The target is a reverse transcriptase/retrotransposon-derived RNase H-like domain-containing protein from Phytophthora.

Target sequence: MEYLGHDLTPEGIQPTDRTVTAVKEFPTPTDEAAVRRFVALAGYYRKFMPGFGTKLAPLTKMLRKSAEWEWGAAQEEAFLWAKTRLSMKPVLIYPDYNLPFKLTTDASKVGLGAVLSQDQGRGDQPVASVV

Starting antibody Fv, with heavy (HC) and light (LC) chains each numbered sequentially: VH: EVKLEESGGGLVQPGGSMKLSCAASGFIFDFADMDWVRQSPEKGLEWVAEIDFELLDYATNYAESVKGRFTISRDDSRSVVYLQMNNLKPEDTGIYYCTGFLYEYWGQGTTLTVSS VL: DIVLTQSPASLAVSLGQRATISCRASESVTKSRFQKLNWFQQKAGQPPKFLIYAASTLQSGVPARFSGSGSGTDFSLIIHPVEEDDTAVYFCQQYYTDPDTFGGGTKLEIK

Structure prediction before any mutation:
Amino acid sequence: MEYLGHDLTPEGIQPTDRTVTAVKEFPTPTDEAAVRRFVALAGYYRKFMPGFGTKLAPLTKMLRKSAEWEWGAAQEEAFLWAKTRLSMKPVLIYPDYNLPFKLTTDASKVGLGAVLSQDQGRGDQPVASVV
Amino acid sequence: EVKLEESGGGLVQPGGSMKLSCAASGFIFDFADMDWVRQSPEKGLEWVAEIDFELLDYATNYAESVKGRFTISRDDSRSVVYLQMNNLKPEDTGIYYCTGFLYEYWGQGTTLTVSS
Amino acid sequence: DIVLTQSPASLAVSLGQRATISCRASESVTKSRFQKLNWFQQKAGQPPKFLIYAASTLQSGVPARFSGSGSGTDFSLIIHPVEEDDTAVYFCQQYYTDPDTFGGGTKLEIK
């Protein structure tokens, strides 16, 4: 069942298959523009990806104007990590409708990006996001 | 649909100050560099300032002609970019465009006129 | 600063024909194998619209009748076949070194 752009599963709420497919099928970047688009796409889901900034550093550093283009093992590893991490379960926790929700909204390429979070005893964790 | 909407332009005397705002929607603002570019008949298109996103330490850069007088900033929670302009000069007159994601997205511009 | 010189300053072209716009940089804008040069279209009363990045790569949604070529210091934008909607000013822009700079523009008119 899809809810706020996510599938409900026994492990929690996940991004829809369409969203996961866009990341999984993203071709290996061959230029800075492709890296920039991939970082933005993966970064939309950064709250679901612990260590995002550190793990993606080999890619995000290429976006600095002074950076030389380099696609080696470090870049390939960061790229694969992001694709694999977004595909893993669980990405979201199941909401508790008896507890307060916190809505975080961001601008996105498809309109409005939003994350619905809830503290169920372990700090704020995402329960839904809208693509 | 990507939208960038500038505001805050107008008429100001030399030496005055003005703050421009740019409201963004329809793209992933938190992972986009943002720039201000101005356009005048005398100088054409002229880059003014840039601000990177959080993972690039919000690094800023300025055209030499505005350095020390202009300050670019951003509020990611509101998806807004600002340009604070102090000690305005007649040569700062022009249409100011907010642009993002390495010039992929542009607003409609807001006009600044610096005249006595 | 890298100066971008465009030619011609204006150009009148019949429907269906080819328009060629040149951009010459005062120094090379090549880093590694990448040409750090973009092309923009600006219609009257509108902001610039991004057309081509890295000298030759079309932005998503840009018609295939636009193409770009060149390397180092010499670049061209080609529009073929020219359509009524192409009436605009066209700008090249370099992002090789700070500050980013723009060409002076080439006005294309359809006669």

All structures and binding effects described here are computed predictions, not measurements.

Problem: How does LC Lys31→Leu in CDR-L1 compare with the starting design?

Solution: This mutant is expected to be a weaker binder. Lysine lies against target Glu68 and hydrogen-bonds to the backbone of target Lys65. Leucine keeps the Glu68 contact, but its side chain cannot donate a hydrogen bond, which may explain part of the cost.

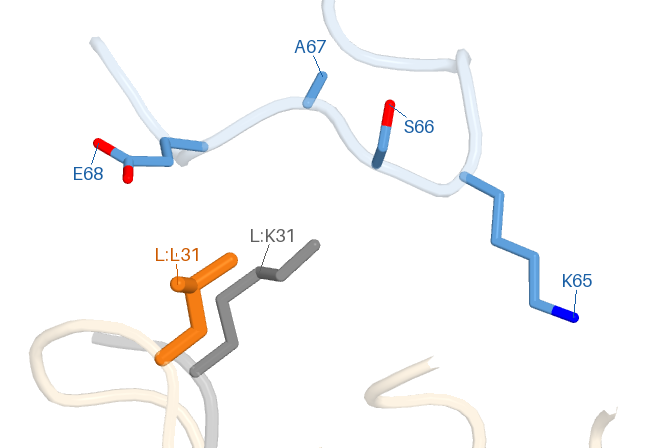
LC Lys31→Leu near target Lys65 and Glu68, with the old side chain gray, the new one orange and target residues blue. The close-ups each come from a single predicted structure, whose polar contacts are dashed; the description keeps to bonds found in a majority of the models.

Problem: What happens with HC Gly26→Pro/Phe27→Leu/LC Phe34→Ile?

Solution: The mutant scores far below the starting design. Both CDR-H1 residues originally just graze the target near Lys109, while LC Phe34 rests on target Asp31 and Trp69. Losing that aromatic ring or stiffening CDR-H1 could be responsible, but no reliable complex is predicted and the causes cannot be separated.

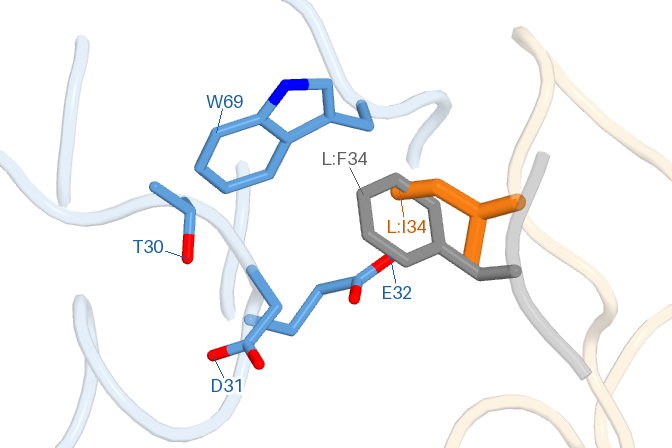
LC Phe34→Ile beside target Asp31 and Trp69.

Problem: What is the effect of HC Ile28→Asn/Asp52→Glu/LC Gln59→Leu?

Solution: The combination is computed to be favorable and becomes the best design so far. In CDR-H1, Ile28 lay against target Ala40 and Tyr44. Asn28 still touches Tyr44, adds a hydrogen bond to it through its own backbone, and bonds to the backbone of Ala40.

HC Glu52 just reaches target Lys65, and LC Leu59 loses glutamine's faint contact with target Arg37. Elsewhere, HC Phe31 gains contact with target Val39, and HC Glu54 pairs with target Arg46. The hydrogen bonds suggest position 28 matters, though this mutant alone cannot assign credit.

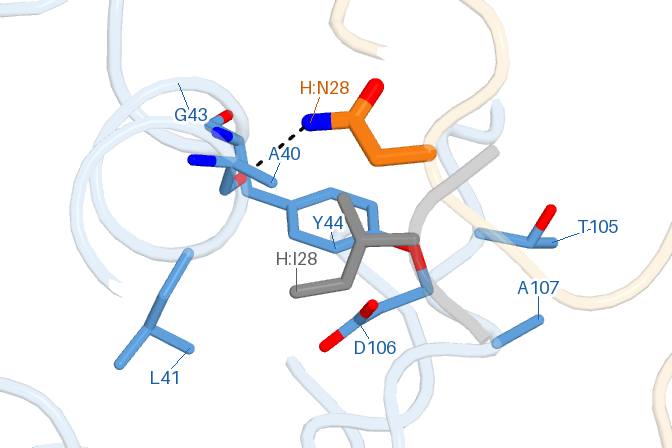
HC Ile28→Asn among target Ala40, Gly43 and Tyr44.

Problem: How does HC Leu55→Pro/Leu102→Tyr/Glu104→Asp fare?

Solution: It is predicted to be very damaging. Leu55 in CDR-H2 covers target Phe52 and Gly53. In CDR-H3, Leu102 leans on target Arg36, and Glu104 forms a salt bridge with target Arg37. Proline may distort its loop, tyrosine may crowd, and aspartate may fall short, but without a dependable model these remain guesses.

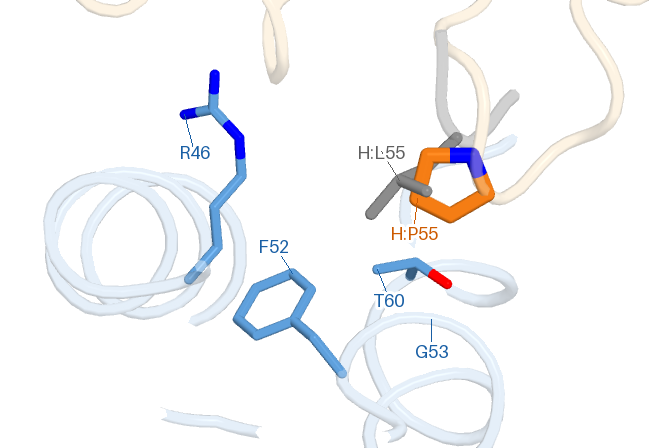
HC Leu55→Pro next to target Phe52 and Gly53.

Problem: What does HC Phe27→Leu/Phe53→Ser do?

Solution: A much weaker binder is expected, and its placement is uncertain. Phe53 in CDR-H2 sits against target Leu63, a hydrophobic contact that small, polar serine would struggle to replace. Phe27 only brushes target Tyr44 and Ser108, but might support its own loop.

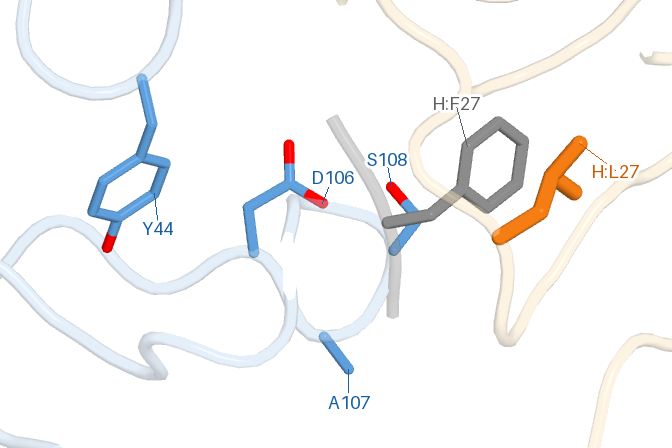
HC Phe27→Leu near target Tyr44 and Ser108.

Problem: How does CDR-H2 respond to HC Phe53→Leu/Glu54→Pro?

Solution: This pair scores far below the best design so far and yields no convincing complex. It removes both the ring against target Leu63 and the acid paired with target Arg46. Either loss, or proline's constraint on the backbone, could account for the drop.

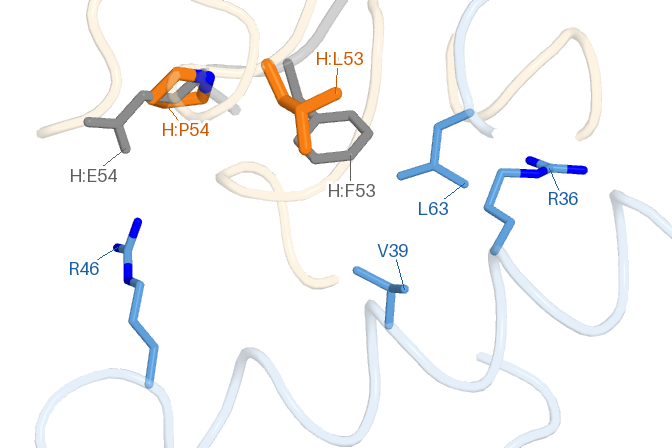
HC Phe53→Leu/Glu54→Pro with target Arg46 and Leu63.

Problem: What does LC Lys31→Leu do in the current background?

Solution: The substitution is again computed to be unfavorable. Here lysine only skims target Glu68, while leucine lies more fully against it, so a lost hydrogen bond cannot be the whole explanation. Positive charge near that glutamate may be worth more than added contact.

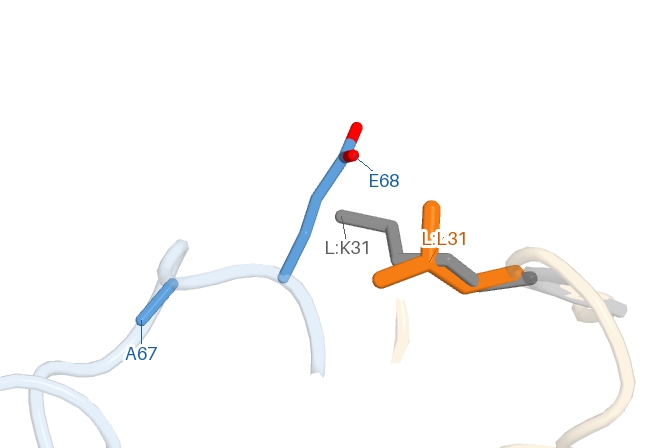
LC Lys31→Leu beside target Ala67 and Glu68.

Problem: What follows from HC Asp33→Lys/Leu56→Tyr/LC Leu59→Gln?

Solution: Predicted binding is far weaker, with no trustworthy arrangement of the partners. HC Asp33 pairs with target Arg36, which would probably repel a lysine. HC Leu56 fits against target Leu63 and Arg64, where tyrosine may be too bulky. LC Leu59 has no lasting contact, making it a less likely cause.

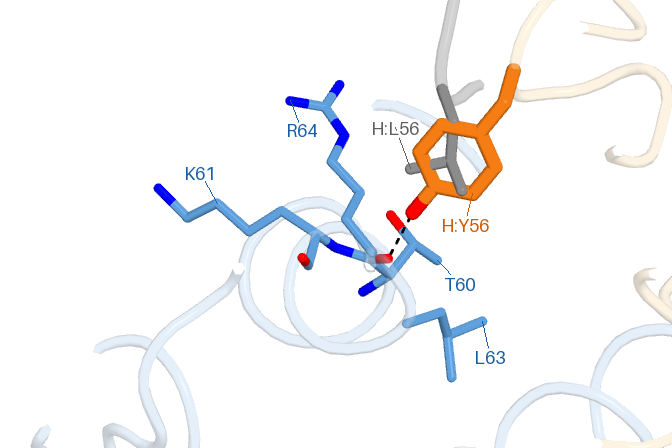
HC Leu56→Tyr near target Thr60, Leu63 and Arg64.

Problem: How does HC Asp57→Gly/LC Lys31→Tyr compare?

Solution: It scores far below the best design so far. Glycine removes the acid that bridges CDR-H2 to target Arg64, and tyrosine removes the positive charge near target Glu68. Both could hurt, though the complex is too uncertain to show new contacts.

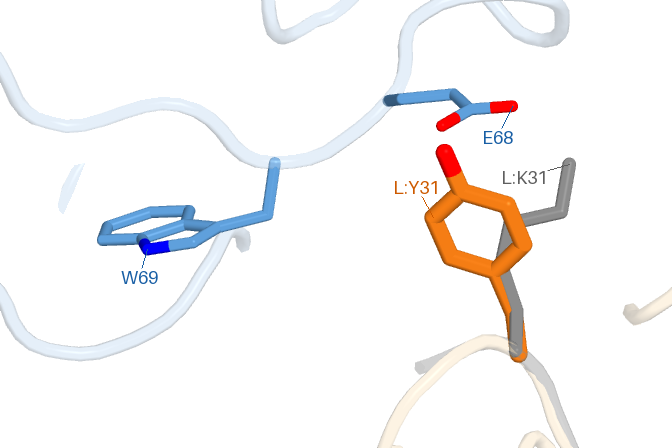
LC Lys31→Tyr, overlaid on the earlier design's pose, with target Glu68 and Trp69.

Problem: What is the result of LC Lys31→His?

Solution: This mutant is expected to be a weaker binder. Like leucine, histidine touches target Glu68 more than lysine does. It is mostly uncharged at neutral pH, which fits the inference that charge matters here.

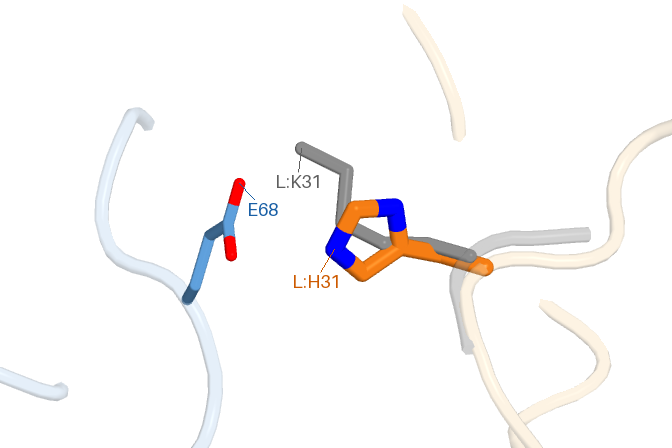
LC Lys31→His beside target Glu68.

Problem: What happens when HC Asn28→Ile restores the original residue?

Solution: The reversal is predicted to be damaging. Isoleucine touches target Ala40, Tyr44 and Asp106 but loses both hydrogen bonds, and HC Phe31 leaves target Val39. New contacts from HC Asp30 to target Arg46 and from LC Asp98 to target Lys65 do not compensate. This isolates a benefit of Asn28, probably from its hydrogen bonding to the target helix.

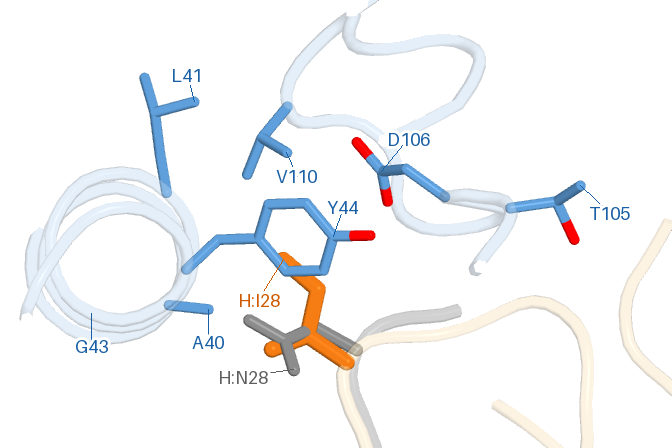
HC Asn28→Ile among target Ala40, Tyr44 and Asp106.

Problem: What comes of HC Leu55→Val/Tyr105→Val/LC Phe34→Tyr?

Solution: The set is computed to be highly unfavorable and gives no reliable binding geometry. Valine at HC 55 may be too short to cover target Phe52 and Gly53, and the added hydroxyl at LC 34 may fit poorly by target Asp31 and Trp69. HC Tyr105 makes no steady target contact, so any effect there is probably indirect.

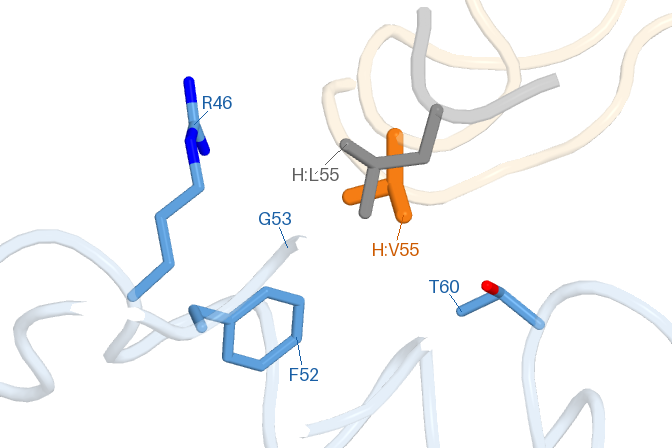
HC Leu55→Val next to target Phe52 and Gly53.

Problem: How does LC Asp98→Tyr in CDR-L3 fare?

Solution: It scores above the best design so far and replaces it. Aspartate's salt bridge with target Lys65 gives way to tyrosine lying against that residue. LC Ser32 also gains a hydrogen bond to target Glu68, and the backbone of LC Tyr95 gains one to Lys65. A ring may suit lysine's long hydrocarbon stem while helping neighboring residues settle against this target loop.

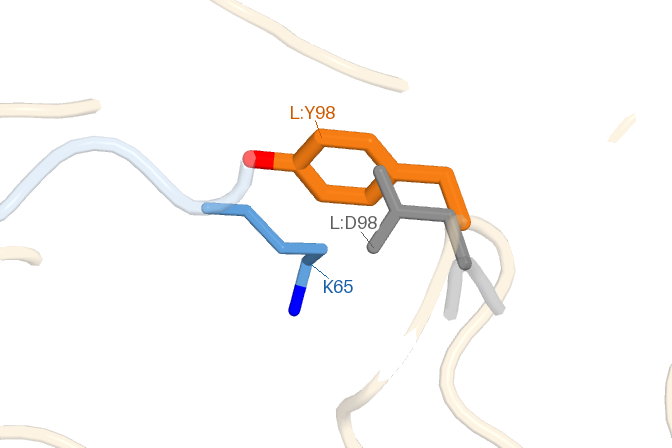
LC Asp98→Tyr beside target Lys65.

Problem: What is the effect of HC Asp33→Asn/LC Tyr95→Leu?

Solution: The pair is predicted to be advantageous, and both substitutions are carried forward. HC 33 trades its salt bridge with target Arg36 for a hydrogen bond to the backbone of target Leu63. LC 95 loses its hydrogen bond to target Lys65 and now only grazes it, and LC Lys31 loses a bond it had regained to that residue's backbone.

However, HC Asp35 and Glu50 both gain salt bridges with Lys65. The smaller leucine may let it reach these acids, but neither substitution is tested alone.

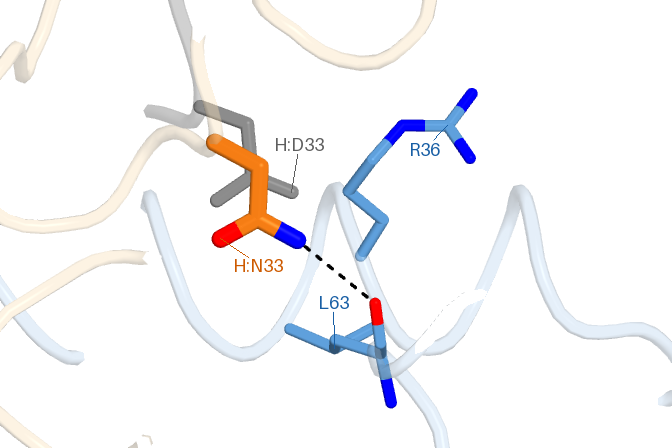
HC Asp33→Asn between target Arg36 and Leu63.

Problem: What does HC Glu52→Asp in CDR-H2 do?

Solution: It is predicted to be tolerated, scoring about the same, and Glu52 stays. By now the glutamate forms a salt bridge with target Arg64, which the shorter aspartate loses. HC Asn33, Phe53 and Leu56 also lose contacts with target Leu63, Thr60 and Arg64, respectively. The contacts do not explain why this costs so little.

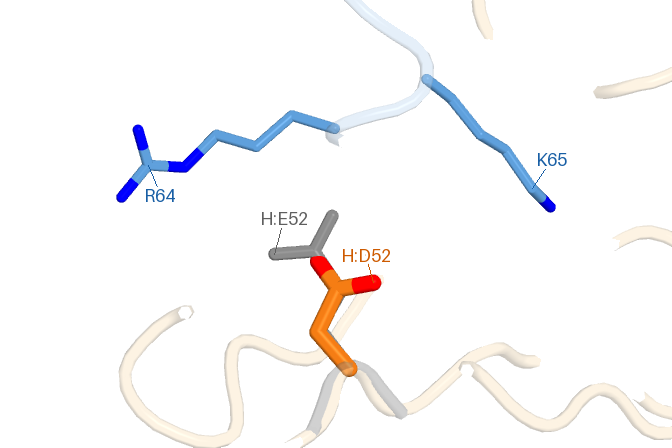
HC Glu52→Asp near target Arg64 and Lys65.

The best design overall carries HC Ile28→Asn/Asp33→Asn/Asp52→Glu/LC Gln59→Leu/Tyr95→Leu/Asp98→Tyr. It scores far above the starting design, and its interface is modelled with confidence.

Final sequence: VH: EVKLEESGGGLVQPGGSMKLSCAASGFNFDFANMDWVRQSPEKGLEWVAEIEFELLDYATNYAESVKGRFTISRDDSRSVVYLQMNNLKPEDTGIYYCTGFLYEYWGQGTTLTVSS VL: DIVLTQSPASLAVSLGQRATISCRASESVTKSRFQKLNWFQQKAGQPPKFLIYAASTLLSGVPARFSGSGSGTDFSLIIHPVEEDDTAVYFCQQLYTYPDTFGGGTKLEIK

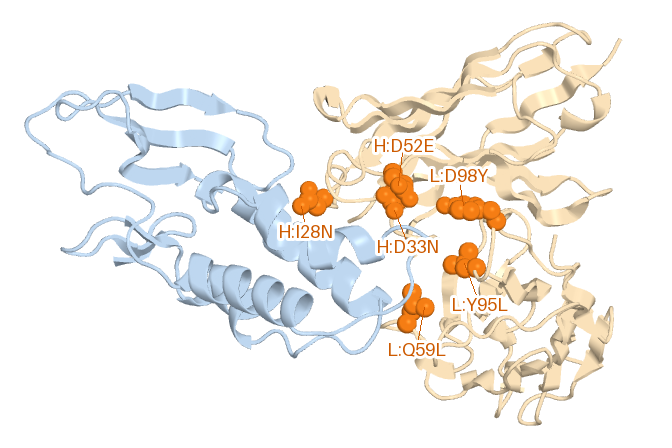
The final complex, with the target pale blue, the binder pale orange and side chains that differ from the start as orange spheres.

The predictions favor a binder that meets this target's basic residues with acids: HC Glu104 for Arg36 and Arg37, HC Glu54 for Arg46, HC Asp57 for Arg64, HC Asp30 for Lys109, and HC Asp35, HC Glu50 and LC Asp100 for Lys65. Either acid serves at HC 52. Not every salt bridge is needed, since neutral asparagine at HC 33, alongside LC Leu95, is also favored.

Single substitutions give the clearest preferences: a hydrogen-bonding asparagine at HC 28 by target Ala40 and Tyr44, an aromatic tyrosine at LC 98 against target Lys65, and a positively charged lysine at LC 31 near target Glu68.

Hydrophobic side chains carry the rest of the modelled interface. HC Phe31 and Phe101 flank target Ala40, HC Leu55 covers target Phe52, HC Phe53 and Leu56 meet target Leu63, HC Leu102 leans on target Arg36, and LC Phe34 rests on target Trp69. The predictions discourage replacing LC Lys31 with a neutral residue. They also argue against prolines in CDR-H1 or CDR-H2, lysine at HC 33, and resizing HC Phe27, Phe53, Leu55, Leu56, Leu102 or LC Phe34, although those warnings rest only on combined substitutions.